The surface that this nanobody covered was mostly helical, running across a pair of helices, the loop that links them and a neighboring strand and loop. It belonged to a coil-containing protein from an unclassified Caudoviricetes virus, and the sequence used may be just one domain of that protein.

Target: MSKVIYADCYDPDNRYVIYEDTPHEVVRNTYKWVNYKDKSGKLLPSPVQVLLKDLDKSHLETLCYFTLKGFPESVNKFMVDEWNYRIDMEI

Starting nanobody: DVQLVESGGGLVQPGGSLRLSCAASGDTSSINAMGWYRQAPGKQRELVATILSYGSTIYADSVKGRFTISRDNAKNTVYLQMNSLRPEDTAVYYCNAKVVRSEYDLTDYWGQGTLVTVSS

Predicted structure:
Amino acid sequence: MSKVIYADCYDPDNRYVIYEDTPHEVVRNTYKWVNYKDKSGKLLPSPVQVLLKDLDKSHLETLCYFTLKGFPESVNKFMVDEWNYRIDMEI
Amino acid sequence: DVQLVESGGGLVQPGGSLRLSCAASGDTSSINAMGWYRQAPGKQRELVATILSYGSTIYADSVKGRFTISRDNAKNTVYLQMNSLRPEDTAVYYCNAKVVRSEYDLTDYWGQGTLVTVSS
Repeated sequence: MSKVIYADCYDPDNRYVIYEDTPHEVVRNTYKWVNYKDKSGKLLPSPVQVLLKDLDKSHLETLCYFTLKGFPESVNKFMVDEWNYRIDMEI
Repeated sequence: DVQLVESGGGLVQPGGSLRLSCAASGDTSSINAMGWYRQAPGKQRELVATILSYGSTIYADSVKGRFTISRDNAKNTVYLQMNSLRPEDTAVYYCNAKVVRSEYDLTDYWGQGTLVTVSS
């Protein structure tokens, strides 16, 4: 049985889980980052979900460091794996 | 406020090895990651390697398999072991520390740089 390393708690209508052995090709199309504020720090009228693969480069880089504290270890792993994926795929 | 001091640069033959060191001082508890960038003459500064506070690493494609970044938390020091050096690795190598204050606010701190020359 594969171990669950992340379970979505944000969207009750579209919950998902990620397993320890889930390939990153699947993870990047599954995990969603939730933005509560825009880049200027202003609170959004409602939070916006962004797929891991759709995070812009500068935001992803910051999230690799930001998620080191106060987040599940798996979330930081997803950010770092996506960064390395883009380097490996030259994107 | 963070201060970084690099050492270990020098002249080495192709195929040789060097080990760079970077000691951090000041507000070191705020550092989220440390790493190495390099800048060759006429080129933009580029990432070489980064080590995050929990041990995850990020490498540029051009150095994977040849360079290894490591950290000694007791000394607030990171190392870059550079093996199988090539002339194209010639550059000034800069130590970098990253302090993140929010998901959109990342501050970089830089050392003064150490020159690595790979030439026969």

The structures and outcomes here, including any effect on binding, are computational predictions and were not measured. Each variant was made from the best design so far, the baseline, and compared with it. Numbering runs sequentially along each chain, with no antibody scheme.

## Variant 1: A33E

A33E, in the nanobody's CDR1, ranked worse. The small alanine had rested against the target's Y65, whereas the glutamate version could not be placed reliably on the target. A longer, charged side chain was probably a poor match for a spot beside an aromatic ring.

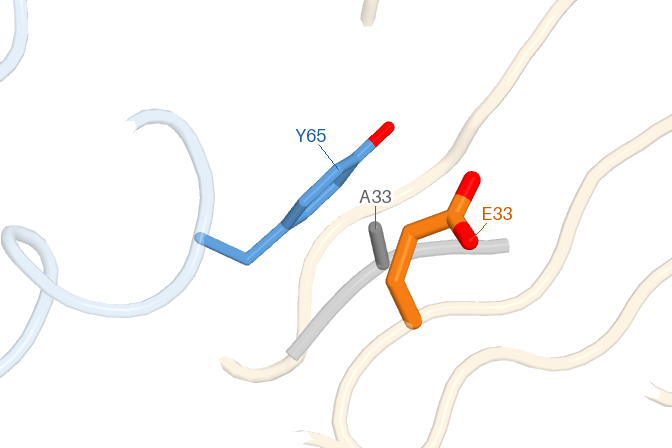
A33E beside the target's Y65, with the old side chain gray, the new one orange and target residues blue. Here and below, any dashes link polar atoms that lie close in one sampled model; the text goes by what most predictions agree on, which may be fewer bonds.

## Variant 2: E103R

The CDR3 swap E103R also ranked worse. The glutamate had hydrogen-bonded to the target's W33 and H59 and leaned on W33 and F66. With arginine the pose became uncertain, perhaps because of its length or its positive charge.

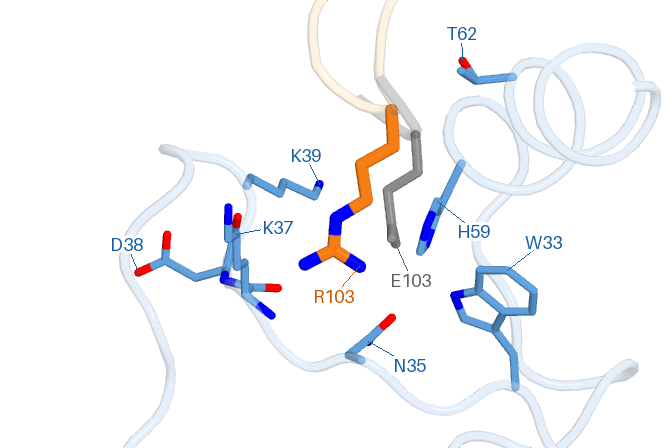
E103R laid onto the earlier design's pose, near target residues W33, K37, K39 and H59.

## Variant 3: T57I

T57I, in CDR2, left the ranking about where it was. The threonine had only grazed the target's V80 and N84. No dependable pose emerged for the isoleucine version, so contacts could not explain the result, and the starting design remained the baseline.

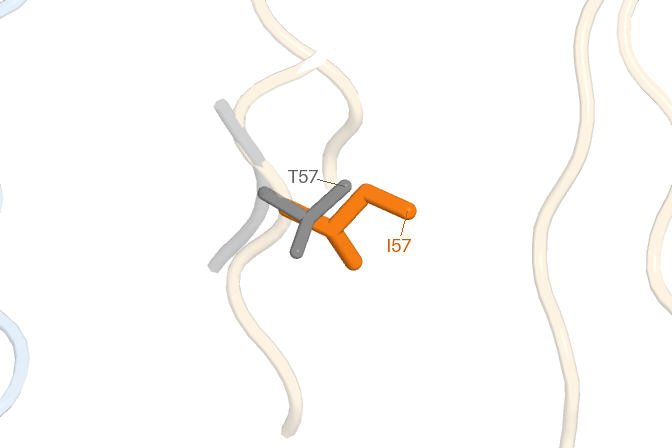
T57I, with no target residue close enough to be drawn.

## Variant 4: Y54F+L106Y

Y54F+L106Y ranked better and became the baseline. In CDR2, Y54 had lain against the target's L68 and hydrogen-bonded to its backbone; phenylalanine, which lacks the hydroxyl, contacted N76. In CDR3, Y106 kept the leucine's contacts with target residues T62 and Y65 and added a hydrogen bond to E61. Either swap, or both, could have supplied the gain.

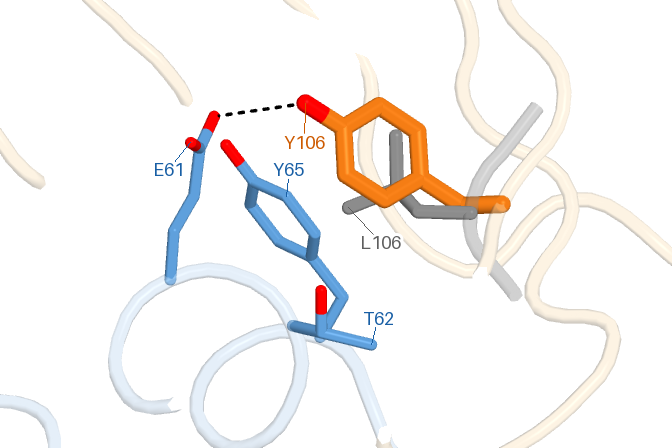
L106Y with the target's E61, T62 and Y65.

## Variant 5: E103R

Tried on the new baseline, E103R ranked far worse. Glutamate's hydrogen bonds to the target's W33 and H59 again gave way to an unresolved pose. A poor result in both backgrounds suggested a problem with arginine itself at this site.

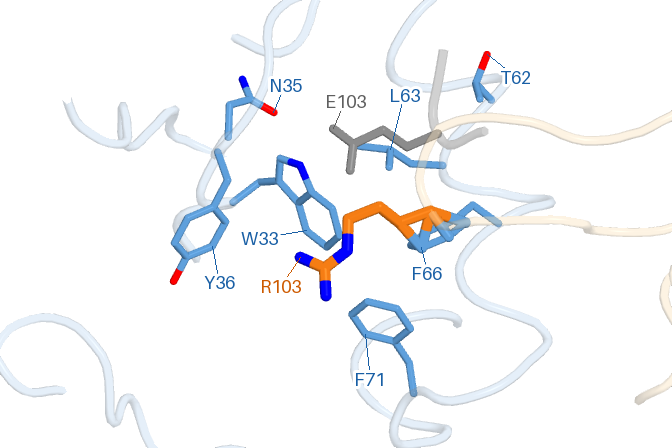
E103R among target residues including W33, N35, T62 and F66.

## Variant 6: S102P

S102P, in CDR3, ranked about the same and was not kept. Serine had brushed the target's T62 and F66, and proline brushed only F66. Elsewhere, the nanobody's N32, T50 and V100 picked up contacts with the target's L68, Y65 and K69, respectively, while V100 left Y65 and E103 lost its hydrogen bond to W33. These shifts may have roughly canceled out.

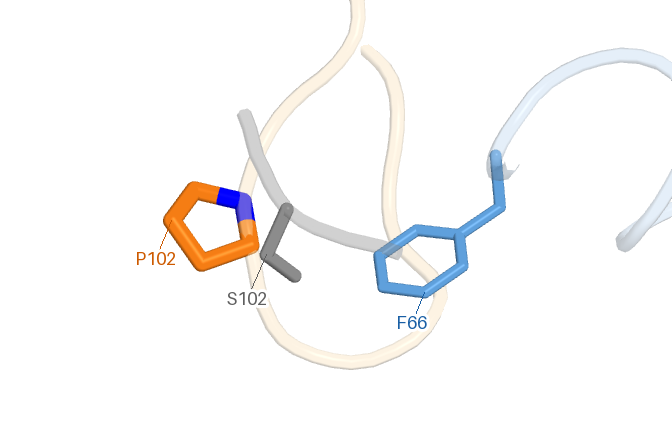
S102P near the target's F66, with the old binder laid onto the new pose.

## Variant 7: D105S

With D105S, another CDR3 swap, the design ranked far better, and it took over as the baseline. The contacts did not explain this: both residues only skimmed the target's T62, and the nanobody's F54 even lost its contact with N76. Removing a negative charge that had no partner on the target may have helped, or serine may have better suited the shape of the loop.

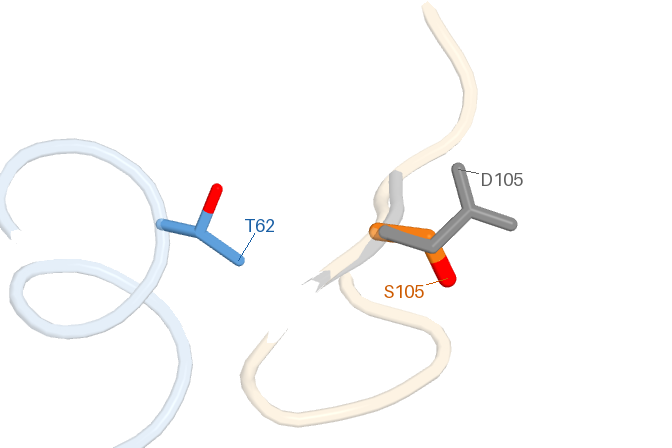
D105S next to the target's T62.

## Variant 8: L52N

L52N ranked better and was carried forward. This CDR2 leucine had made nonpolar contacts with the target's C64 and L68. Asparagine lay against T67 and hydrogen-bonded to N76 and the backbone of C64, putting to use an amide that can both donate and accept.

Its neighbors adjusted too. The nanobody's N32 and S53 gained hydrogen bonds to the target's T67, and F54 moved from L68 to T67. The improvement plausibly came from this whole polar network.

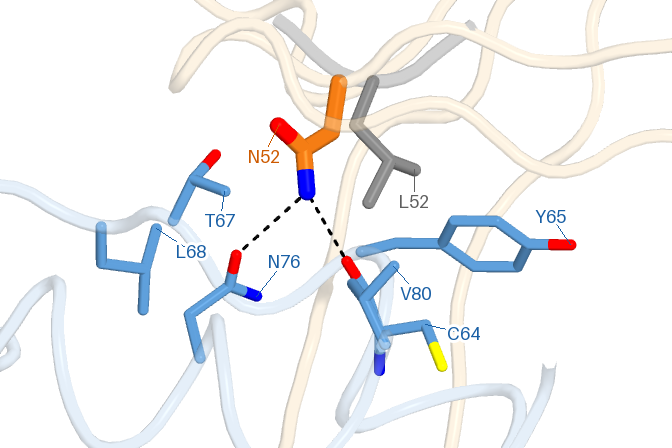
L52N with target residues including C64, T67, L68 and N76.

## Variant 9: F54Y

Restoring the original tyrosine with F54Y ranked far worse. Like phenylalanine, it sat against the target's T67, E73 and N76, and it added a hydrogen bond to T67. However, the nanobody's N32 and S53 lost their hydrogen bonds to T67, and N52 lost its packing there. The hydroxyl seemed to disturb the network, and new contacts elsewhere, with the target's N35, Y65 and F66, did not make up for it.

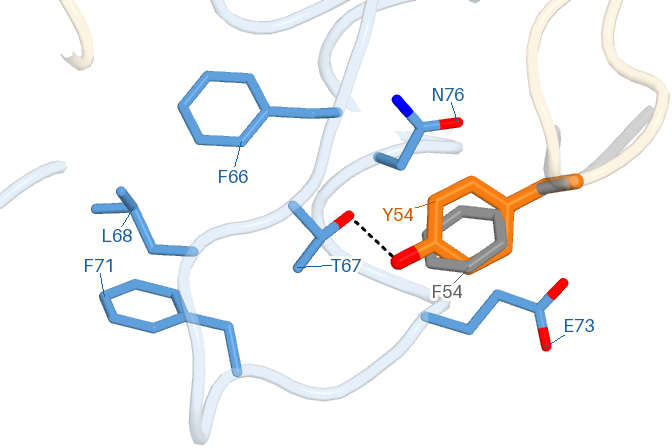
F54Y near the target's T67, E73 and N76.

## Variant 10: F54R

F54R likewise ranked far worse. Arginine retained the contacts with the target's T67, E73 and N76 and even added hydrogen bonds to the backbone of L68 and F71. Those apparently could not replace a rigid nonpolar ring, perhaps because a flexible, charged side chain is costly to pin down and strip of water.

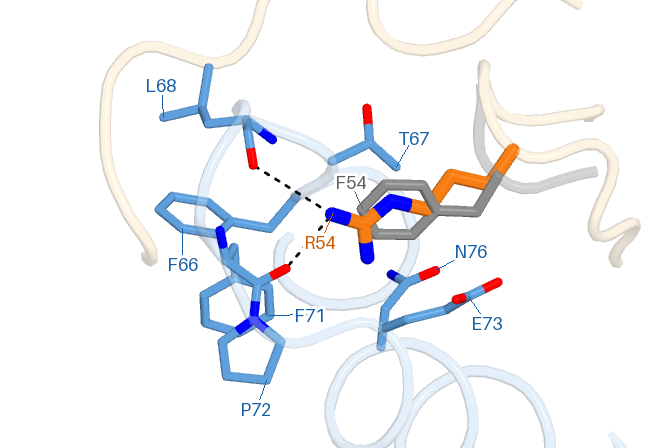
F54R among the target's T67, L68, F71, E73 and N76.

## Variant 11: F54L+I58L

The CDR2 pair F54L+I58L ranked far worse. Each leucine touched the same target residues as its predecessor: T67, E73 and N76 at position 54, and C64, V80 and W83 at position 58. Among the shifts elsewhere, the nanobody's T50 reached the target's Y65 and E103 stopped leaning on H59. A poorer fit in shape was plausible, but it could not be assigned to either swap.

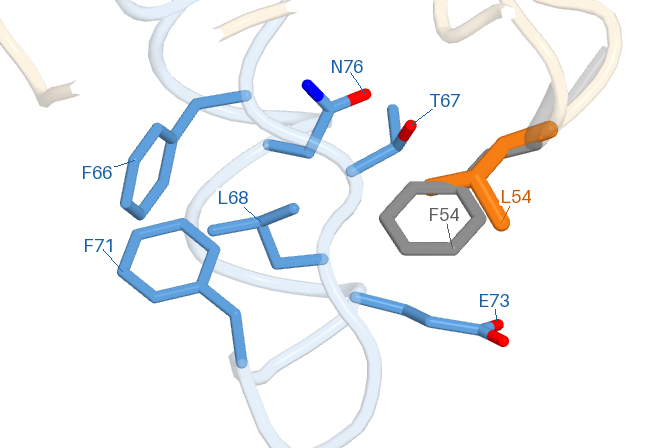
F54L with the target's T67, E73 and N76.

## Variant 12: N32G

Trimming a CDR1 side chain with N32G produced a design that ranked far worse. Asparagine had hydrogen-bonded to the target's T67 through both its backbone and its side chain, and glycine kept only the backbone bond. The missing amide was a likely cause, though glycine may also have loosened the loop.

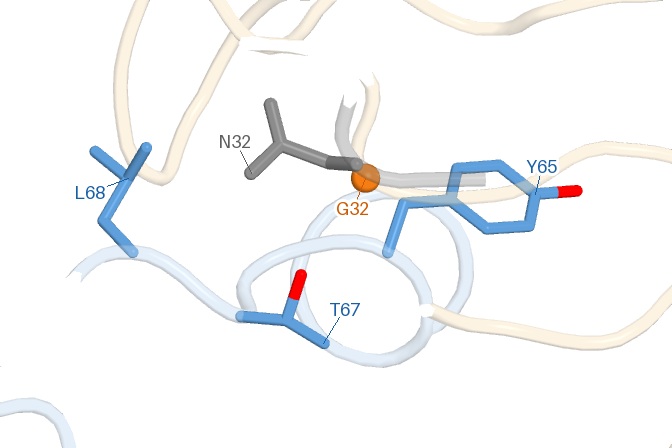
N32G beside the target's Y65, T67 and L68.

## Variant 13: Y106F

Y106F made little difference to the ranking, so tyrosine stayed. Phenylalanine gave up the hydrogen bond to the target's E61 but still nestled against E61, T62 and Y65. The ring therefore seemed to matter more than its hydroxyl.

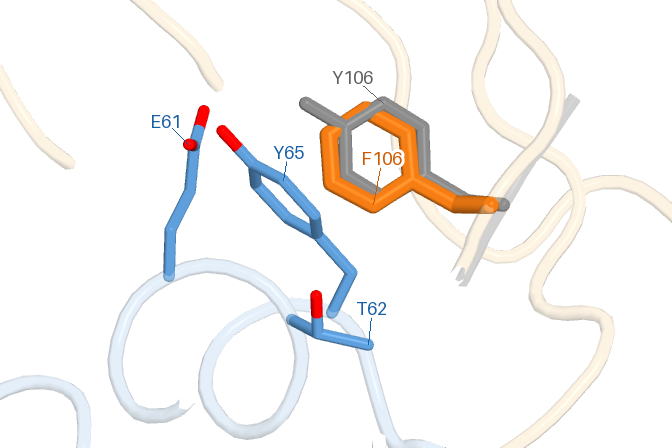
Y106F against the target's E61, T62 and Y65.

## Variant 14: F54N

F54N ranked far worse. Asparagine hydrogen-bonded to the target's E73 and N76 but gave up the ring's packing against those residues and T67. As with tyrosine and arginine, new hydrogen bonds did not rescue the position, which appeared to prefer a nonpolar ring despite its polar surroundings.

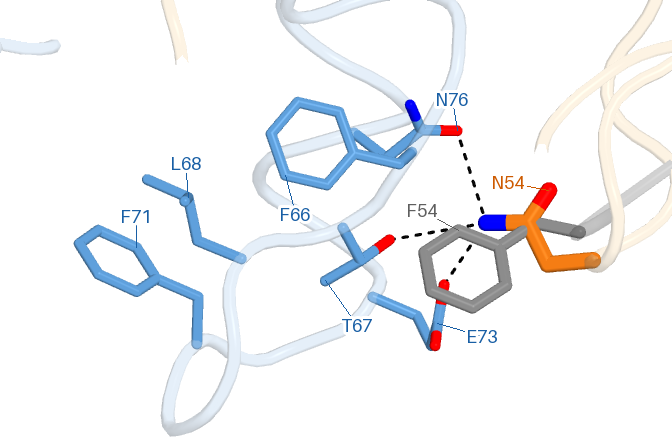
F54N near the target's T67, E73 and N76.

## Variant 15: E103S

E103S came out about level with the baseline and was set aside. Serine lost glutamate's side-chain hydrogen bonds to the target's W33 and H59, but stayed against W33 and F66 and reached H59 through its own backbone. The neighboring Y104 gained a hydrogen bond to the target's N35. A negative charge thus looked dispensable, which pointed to arginine's bulk or positive charge as the earlier problem.

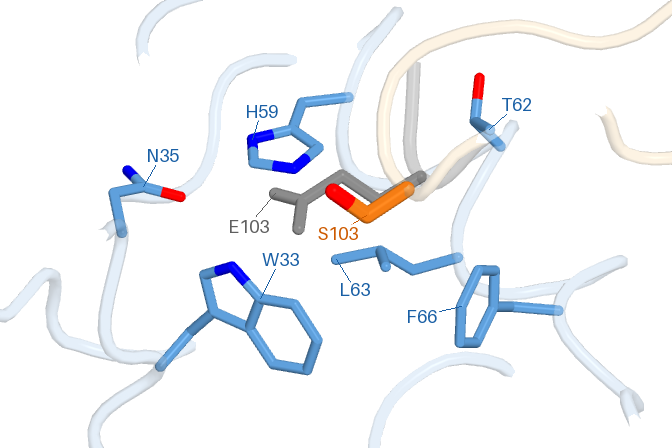
E103S with target residues including W33, H59 and F66.

## Variant 16: Y106P

Y106P ranked far worse. Proline touched only the target's T62, losing both the hydrogen bond to E61 and the contact with Y65, although the nanobody's T50 now met Y65. Since phenylalanine had been tolerated, the likelier causes were the loss of the aromatic ring or proline's constraint on the backbone.

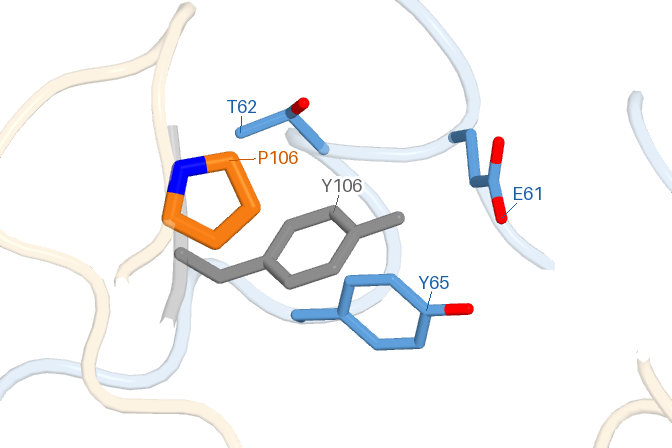
Y106P beside the target's E61, T62 and Y65.

## Variant 17: S56Y+S102N

Together, S56Y+S102N ranked better and became the baseline. In CDR2, S56 had contacted only the target's V80, while the larger tyrosine spread across E73, K77 and V80 and hydrogen-bonded to E73. N102, like the serine before it, made only glancing contact with the target's T62 and F66. The contacts suggested tyrosine as the source of the gain, but neither swap was tried alone.

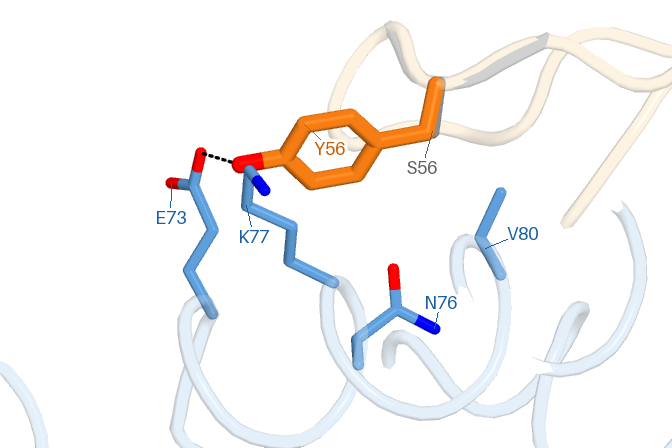
S56Y with the target's E73, N76, K77 and V80.

## Variant 18: S53G+E103Q

S53G+E103Q ranked about the same and was not adopted. Glycine lost serine's hydrogen bond to the target's T67. Glutamine preserved the hydrogen bonds to the target's W33 and H59, though not the packing against H59, and the nanobody's Y104 gained a bond to N35. Unless the swaps offset each other, neither the hydroxyl at 53 nor the charge at 103 was essential.

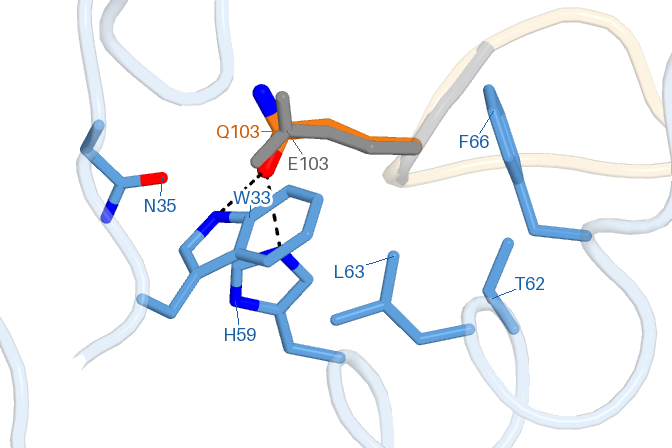
E103Q near the target's W33, N35, H59 and F66.

## Variant 19: I58L+N102L

I58L+N102L ranked far worse. L58 kept isoleucine's contacts with the target's C64 and W83 and added V80, while L102 made no lasting contact with the target. The nanobody's E103 stopped leaning on H59, and its D61 moved away from the like-charged D88 of the target. The contacts did not clearly explain the drop. Both variants containing I58L had fared badly, but each carried another swap.

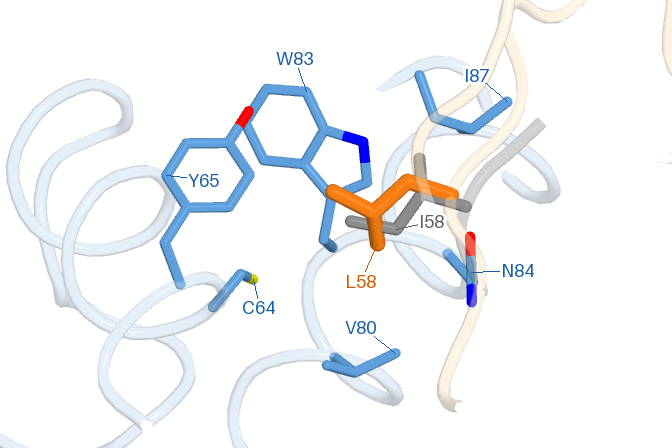
I58L among target residues including C64, V80 and W83.

## What the target wants from a binder

The best design overall was variant 17, which carried L52N, Y54F, S56Y, S102N, D105S and L106Y. It ranked far better than the start, and its interface was predicted with confidence.

Final nanobody: DVQLVESGGGLVQPGGSLRLSCAASGDTSSINAMGWYRQAPGKQRELVATINSFGYTIYADSVKGRFTISRDNAKNTVYLQMNSLRPEDTAVYYCNAKVVRNEYSYTDYWGQGTLVTVSS

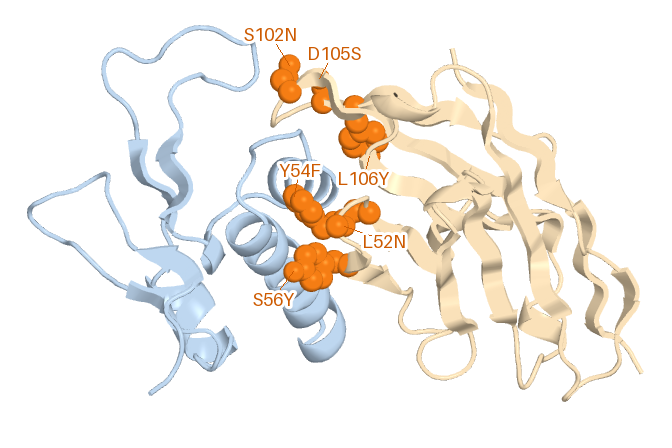
The final complex, with the target pale blue, the binder pale orange and the side chains that differ from the start as orange spheres.

Around the target's T67, the predictions favored a compact polar network, with asparagines at nanobody positions 32 and 52, beside a nonpolar ring at 54. Phenylalanine fared best there, even against residues that made additional hydrogen bonds. Further along, the favored design had tyrosine at 56 covering the target's E73, K77 and V80, and isoleucine at 58 against C64 and W83, though neither was tested in isolation. A salt bridge from the framework's K64 to the target's D88 was present at both start and finish.

Around the target's Y65, the predictions favored keeping the small alanine at nanobody position 33 and an aromatic ring, tyrosine or phenylalanine, at 106, alongside the unchanged K98 and V100. Position 103, facing the target's W33 and H59, accepted an acidic or neutral polar side chain. At 105, serine was strongly preferred to aspartate despite hardly meeting the target.

The choices that the predictions argued against were glycine at 32, glutamate at 33, tyrosine, arginine or asparagine at 54, arginine at 103 and proline at 106. Leucine at 54, 58 or 102 was also suspect, though it was only tried in paired swaps.